# Fitting a minibinder to a helix-turn-helix protein

The target is a helix-turn-helix protein from Betaproteobacteria, or possibly one domain of it. Its site spans several helices and neighbouring loops, mixing hydrophobic and charged side chains.

Target sequence: MKLTPYGLCVRKIRLELGLALKDMAASLSVSSAYLSSIELGEKALSYKIGDQALAFLAPKISVEQYDELQTALAQSMKAVPVSELQVDERNLVAAFARKMSDGKGVPEEVLKWLKSGEVDDSH

Starting 89-residue minibinder: SQEELKKELIAVLAKYDLTEDELAALLKFADFLQIIAMAVKTEEGRKEYVEKYKKFFLRKYPGLDQEKLKKVADELIEAFEKFMEREAQ

The predicted pose of the binder on its target:
């Protein structure tokens, strides 16, 4: 099994910081096994877990490392062959942004797209 | 809430006629602000990290309209700071 771009990036960062997988998993309120499965591409990477990982690591890393991790997360959500279609969604957002620059508010389709990945409120 | 912050940041972007590349870049900036809202609890820490990221962001996209990127990023920061002030009250 091959590490996802996110998995490779985050494991390198944890090594550099001296952080254990279990400490990160605890901060994200998930099991170590579940987090490891996401890193290995065995379970889907959600926007919620991605945002939590970024928030946990952001104060501990440089802005360059943050950007690398953000990019790796985006790539990992698109690593599945079907998810490559989501690169085209950025072009769709660009088209709707052009409409928004003429308009007064954000169109509903753009808001729906920006919520894609069904961010789950885990409370 | 993060959803409210996201809507306010998108409203800033909607004011501008952005190219596809400009929107993609600025959406990453907006995502960064949302993460900092979650990650950094002090106002001083947030301002310090945001300024470092803005400098990095502008250097990352040298082929894009730097004046427009800076202007929009500054407006995103302003909306972010106003949102954080309201949340602190």
């Amino acid at each position: 099994m091959k590490l996802t771009p996110y998995g490779l990036c985050v494991r390198k960062i944890r090594l550099e910081l001296g952080l254990a997988l279990k400490d990160m998993a605890a901060s994200l309120s998930v099991s170590s096994a579940y987090l490891s499965s996401i890193e290995l591409g065995e379970k889907a990477l959600s926007y919620k877990i991605g945002d939590q990982a970024l928030a946990f690591l952001a104060p501990k890393i440089s802005v360059e490392q943050y950007d690398e991790l953000q990019t790796a997360l985006a790539q990992s959500m698109k690593a599945v062959p079907v998810s490559e279609l989501q690169v085209d969604e950025r072009n769709l957002v660009a088209a709707f942004a052009r409409k928004m620059s003429d308009g007064k508010g954000v169109p509903e389709e753009v808001l729906k797209w920006l919520k894609s990945g069904e961010v789950d409120d885990s409370h | 809430s993060q959803e409210e912050l996201k809507k306010e940041l998108i409203a800033v972007l909607a004011k501008y006629d952005l190219t596809e590349d400009e929107l993609a870049a600025l959406l990453k900036f907006a995502d960064f602000l949302q993460i900092i809202a979650m990650a950094v609890k002090t106002e001083e820490g947030r301002k310090e990290y945001v300024e470092k990221y803005k400098k990095f962001f502008l250097r990352k996209y040298p082929g894009l309209d730097q004046e427009k990127l800076k202007k929009v990023a500054d407006e995103l920061i302003e909306a972010f700071e106003k949102f954080m002030e309201r949340e602190a009250q």

Nobody has measured binding here, and all structures and effects come from computer prediction. Each variant swaps binder residues in the template, the best design so far.

## The helical contact surface

What happens with Ile10 to Leu in helix 1 and Phe32 to Ile in helix 2? The pair is predicted to weaken binding sharply. Ile10 rests on the target's Leu114 and Phe32 on its Tyr66, but the variant has no reliable placement. Both swaps preserve hydrophobicity, so shape may matter.

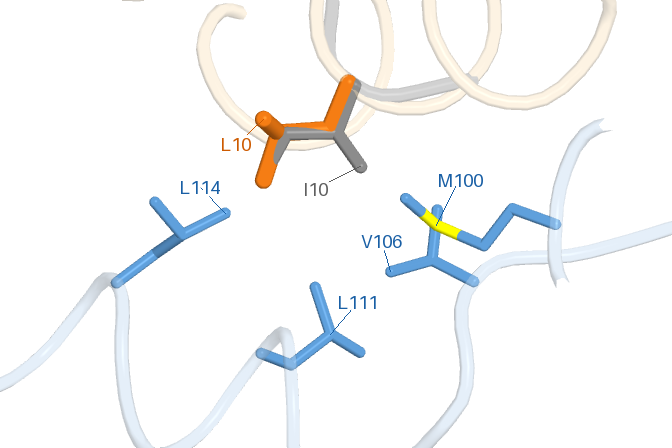
Ile10 to Leu, overlaid on the template's pose near target Met100, Val106, Leu111 and Leu114, with the old side chain gray, the new orange and target residues blue. Throughout, dashed lines are the polar contacts of just the one model drawn; a bond that most other predictions lack is treated as absent in the text.

How about Tyr16 to Phe in a loop, with Ile35 to Leu in helix 2? Predicted binding is far weaker, with no dependable pose. Tyr16 has no steady target contact, while Ile35 nestles against the target's Asp51, Leu54, Ala55 and Tyr66. That makes Leu35's different branching a suspect, though an unproven one.

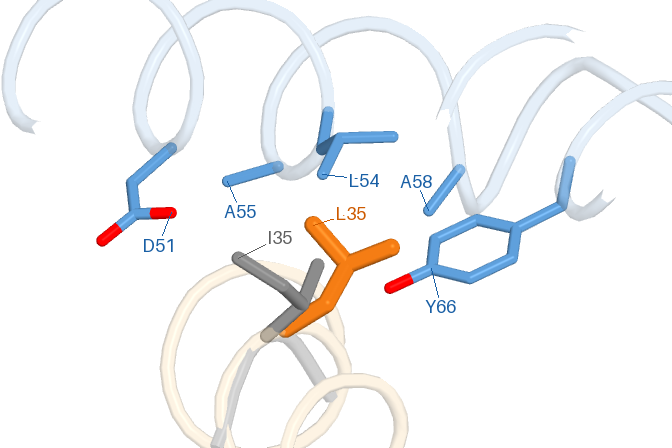
Ile35 to Leu, overlaid on the template's pose beside target Asp51, Leu54, Ala55 and Tyr66.

Does Lys15 to Thr in helix 1 matter? It is predicted to leave binding essentially unchanged. The binder shifts, but neither side chain consistently touches the target. The template keeps lysine.

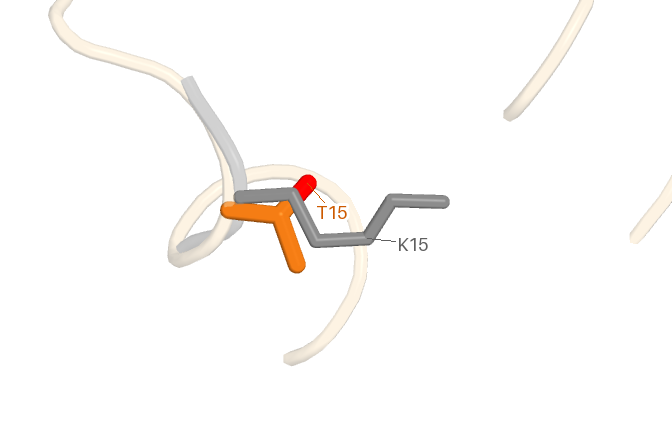
Lys15 to Thr, with the old binder overlaid on the new pose and no target residue nearby.

What does Ile35 to Val do alone? This swap is predicted to weaken binding. Valine keeps the target's Leu54, Ala55 and Tyr66 but loses Asp51, and the pose moves. One carbon shorter, it probably fills the space less well.

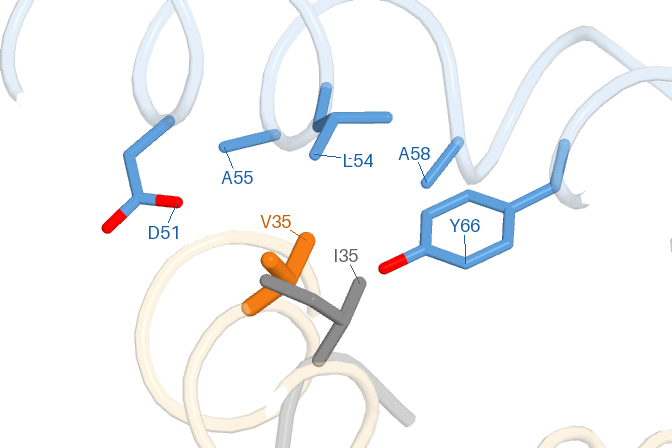
Ile35 to Val among target Asp51, Leu54, Ala55, Ala58 and Tyr66.

And Leu27 to Tyr, also in helix 2? The model again predicts weaker binding. Leucine lies against the target's Leu114, whereas tyrosine meets its Leu92 in a shifted pose. The ring may be too bulky for the original fit.

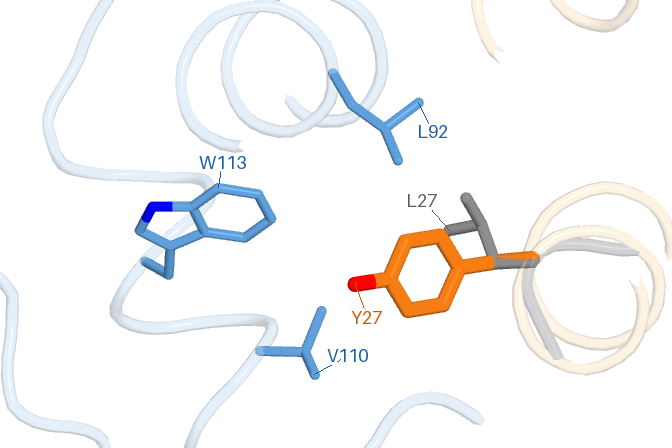
Leu27 to Tyr near target Leu92, Val110 and Trp113, with the old binder overlaid on the new pose.

What comes of Phe32 to Trp? It is predicted to weaken binding greatly. Phenylalanine leans on the target's Tyr66, while the tryptophan variant finds no convincing pose. Being aromatic is apparently not enough, and the larger ring may not fit.

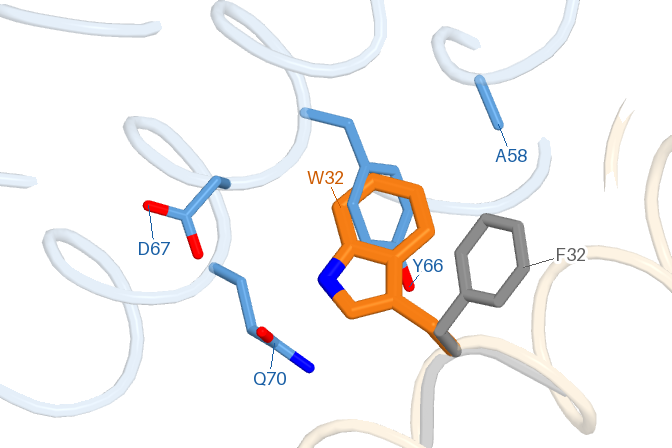
Phe32 to Trp, overlaid on the template's pose near target Tyr66, Asp67 and Gln70.

## Helix 3 and the start of helix 2

How does Tyr49 to Trp in helix 3 fare? Predicted binding stays about level. Tyrosine hydrogen-bonds to the target's backbone at Ala58 and Ile61 and touches its Val63. Tryptophan loses those bonds but lies against Ala58 and Val63, perhaps an even trade. Tyrosine stays.

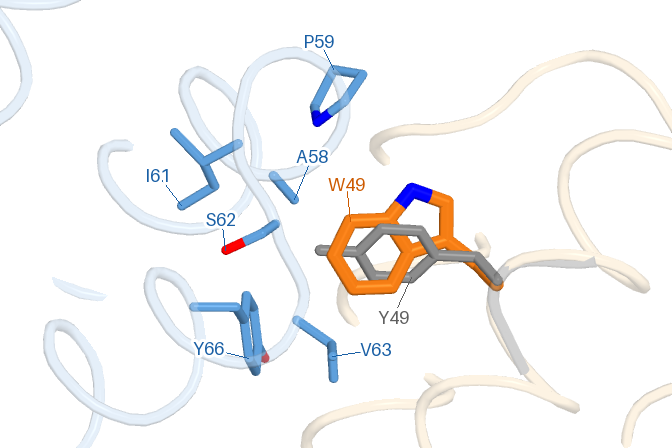
Tyr49 to Trp near target Ala58, Ile61 and Val63, with the old binder overlaid on the new pose.

What about Glu3 to Gln in helix 1, with Leu23 to Ser in helix 2? Together they are predicted to weaken binding severely, leaving the pose uncertain. Glu3 has no lasting contact, while Leu23 sits on the target's Ala97. Trading that hydrophobic side chain for a small polar one is the likelier cause.

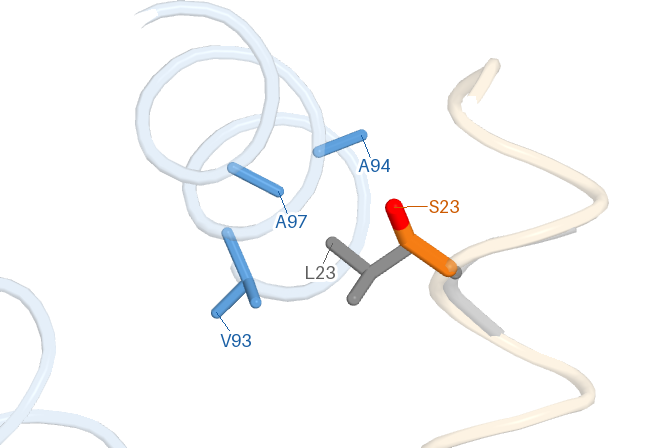
Leu23 to Ser, overlaid on the template's pose near target Val93, Ala94 and Ala97.

What does Tyr49 to His bring? It is predicted to strengthen binding, and this variant becomes the template. Histidine gives up tyrosine's backbone bonds and Val63 contact to rest on the target's Pro59. Rings often stack well against proline, although the contacts alone hardly explain the gain.

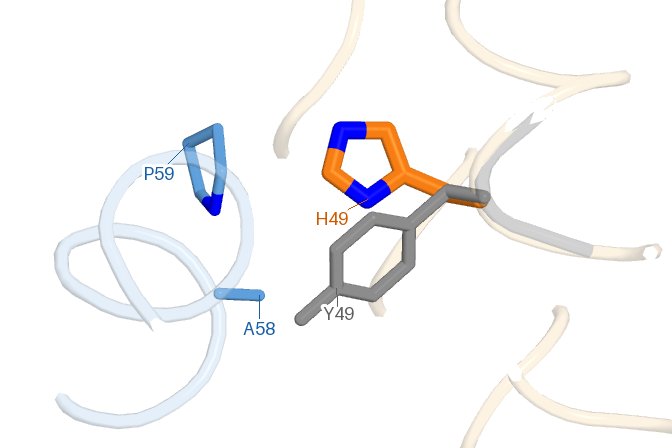
Tyr49 to His beside target Ala58 and Pro59, with the old binder overlaid on the new pose.

## Along helix 1

What follows from Ala14 to Leu? The swap is predicted to strengthen binding, and joins His49 in the template. Alanine only grazes the target's Leu114, whereas leucine reaches its Ala95 and Phe96. The pose shifts, and the binder's Lys6 now lies along the target's Trp113, hydrogen-bonding to the backbone there and at Leu114. The larger hydrophobic side chain seems to reseat the helix.

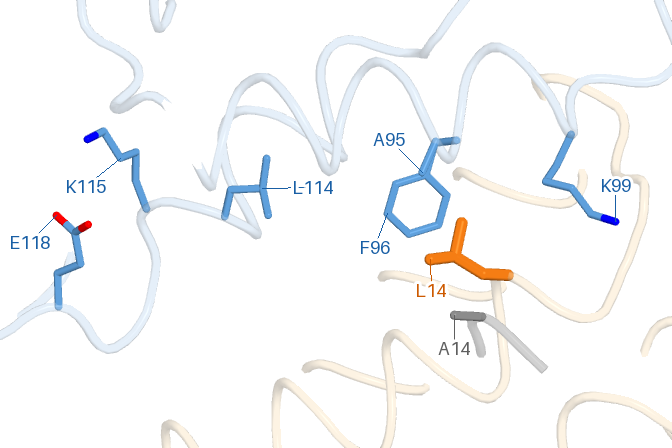
Ala14 to Leu near target Ala95, Phe96, Lys99 and Leu114.

How does Leu9 to Phe compare? Binding is predicted to weaken. Leucine touches the target's Trp113, but phenylalanine finds no steady partner. The binder's Lys6 loses its bond to Trp113, Leu13 leaves that ring, and Asp17 loses its salt bridge to the target's Lys99. Ile10 gains the target's Leu114, apparently too little to compensate.

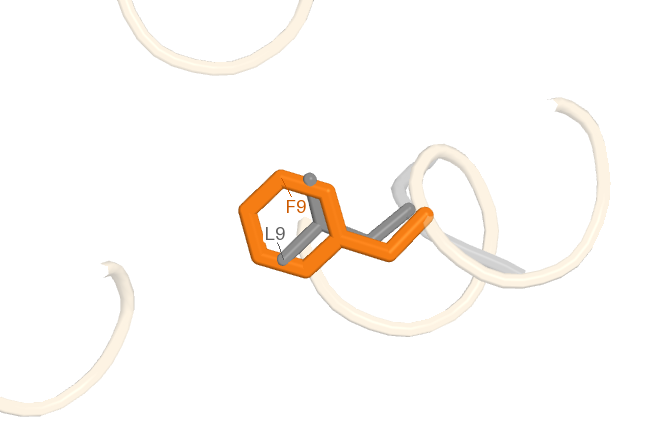
Leu9 to Phe, with the old binder overlaid on the new pose and no target residue nearby.

What of Ile10 to Tyr, paired with Tyr53 to Leu in helix 3? Predicted binding falls steeply, and no trustworthy pose emerges. In the template, Ile10 sits among the target's Leu92, Phe96 and Trp113, and Tyr53 covers its Val63 and Tyr66. Crowding at the first spot or lost coverage at the second could be responsible.

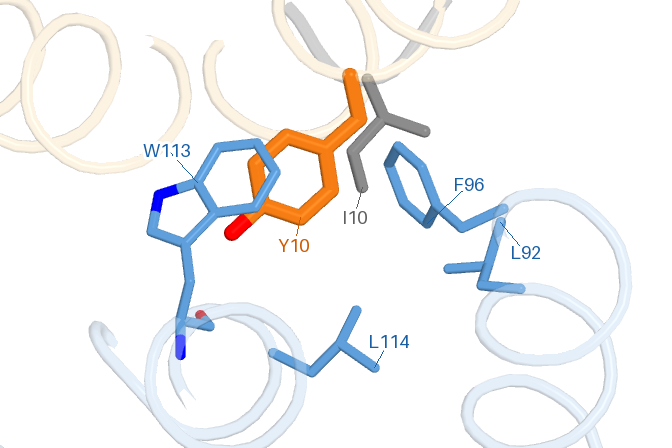
Ile10 to Tyr, overlaid on the template's pose near target Leu92, Phe96, Trp113 and Leu114.

And Lys6 to Arg with His49 to Phe? This pair is predicted to weaken binding substantially. Phe49 still meets the target's Pro59, but Arg6 abandons lysine's backbone bonds at target Trp113, Leu114 and Ser116 for a salt bridge with Glu89. The pose shifts: the binder's Leu14 gains Leu114, but Leu9 leaves Trp113, and Ile10 and Leu13 leave Phe96. This points toward arginine without clearing phenylalanine.

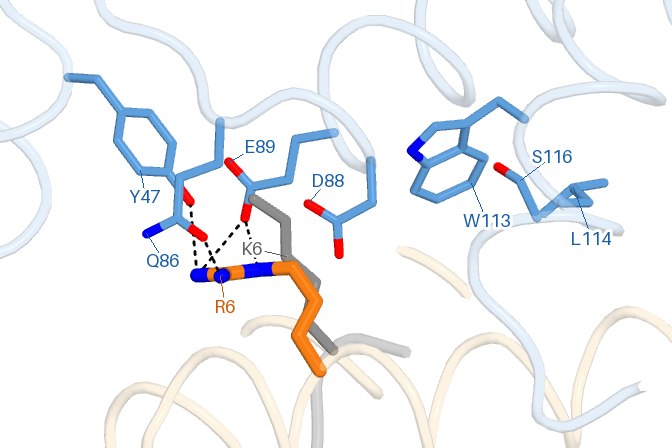
Lys6 to Arg with target Glu89, Trp113, Leu114 and Ser116.

## Charged positions and their neighbours

What happens with Glu20 to Met in helix 2 and Lys60 to Asn in helix 3? They are predicted to weaken binding by a wide margin. Met20 keeps the target's Pro107 and gains Met100, but loses Lys104 and a backbone hydrogen bond to Asp102. Short, neutral Asn60 only brushes the target's Asp67, where lysine forms a salt bridge. Elsewhere, the binder's Lys7 pairs with the target's Asp88, but Leu13 slips off its Phe96 and Trp113. Either swap could be to blame.

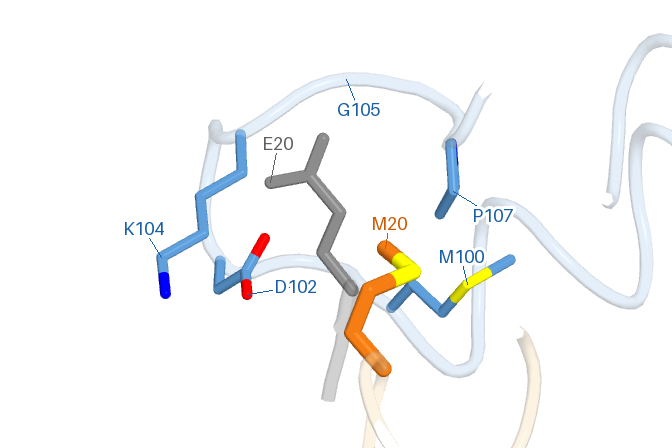
Glu20 to Met near target Met100, Asp102, Lys104 and Pro107.

What do Leu27 to Val and Asp31 to Lys do in helix 2? The combination is predicted to strengthen binding, and both enter the template. Asp31 sits near the target's like-charged Asp51. Lys31 forms a salt bridge there instead, keeps touching the target's Trp113, and trades a hydrogen bond to Gln70 for one to Ser116. Val27 retains the target's Glu109 and Trp113 but loses Val110. The binder's Ala24 gains Pro107, while Lys28 loses its bond to Thr71. Charge reversal is an appealing explanation, though neither swap is tested alone.

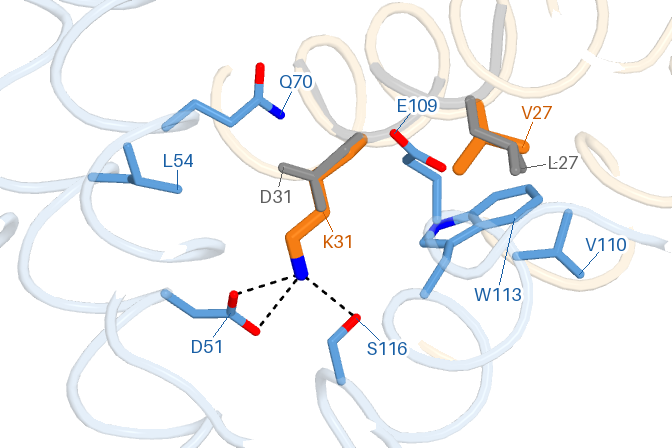
Asp31 to Lys and Leu27 to Val near target Asp51, Gln70, Glu109, Val110, Trp113 and Ser116.

How about Leu14 to Glu, with Pro62 to Ser in a loop? The prediction is weaker binding. Glu14 keeps the target's Phe96 but loses Ala95, while the binder's Glu20 picks up Met100. Position 62 has no steady contact either way. A charge probably suits this hydrophobic patch poorly, though losing proline could also loosen the loop.

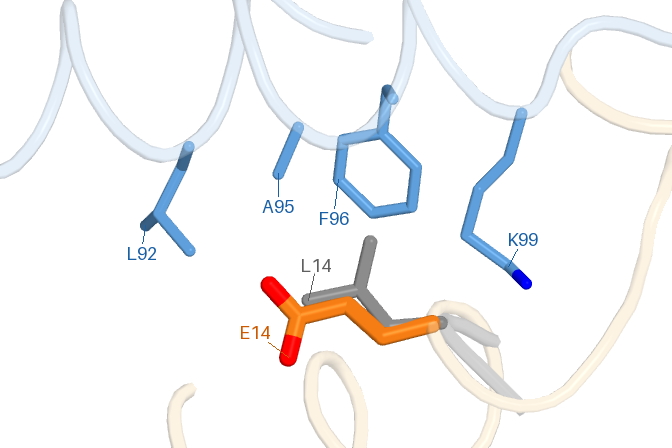
Leu14 to Glu near target Leu92, Ala95, Phe96 and Lys99.

## What the target wants

The best design carries Ala14 to Leu, Leu27 to Val, Asp31 to Lys and Tyr49 to His. Its interface is modelled confidently, and it is predicted to bind far more strongly than the start.

Final sequence: SQEELKKELIAVLLKYDLTEDELAALVKFAKFLQIIAMAVKTEEGRKEHVEKYKKFFLRKYPGLDQEKLKKVADELIEAFEKFMEREAQ

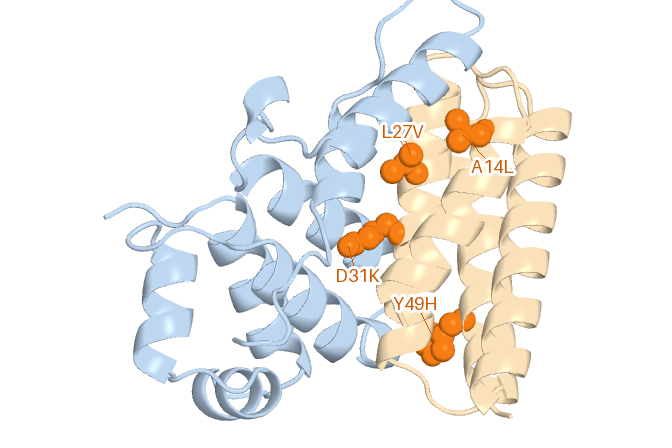
The final complex, with the target pale blue, the binder pale orange and changed side chains as orange spheres.

The predictions favor aliphatic side chains around the target's Phe96 and Trp113, supplied by the binder's Leu9, Ile10, Leu13, Leu14, Leu23 and Val27. On the other patch, they favor binder Ile35 against target Leu54 and Ala55, Phe32 and Tyr53 against Tyr66, and His49 against Pro59.

Around this packing, the preferred design places binder Lys31 and Lys60 opposite the target's Asp51 and Asp67, Asp17 opposite its Lys99, and Lys6 against its backbone near Trp113. Binder Glu20 meets the target loop at Asp102.

The predictions argue against bigger rings at binder positions 9, 27 and 32, and against shortening Ile35. More tentatively, since the evidence comes from paired swaps, they discourage polar residues at 14 and 23, an acid at 31, and replacing Lys6, Ile10 or Lys60.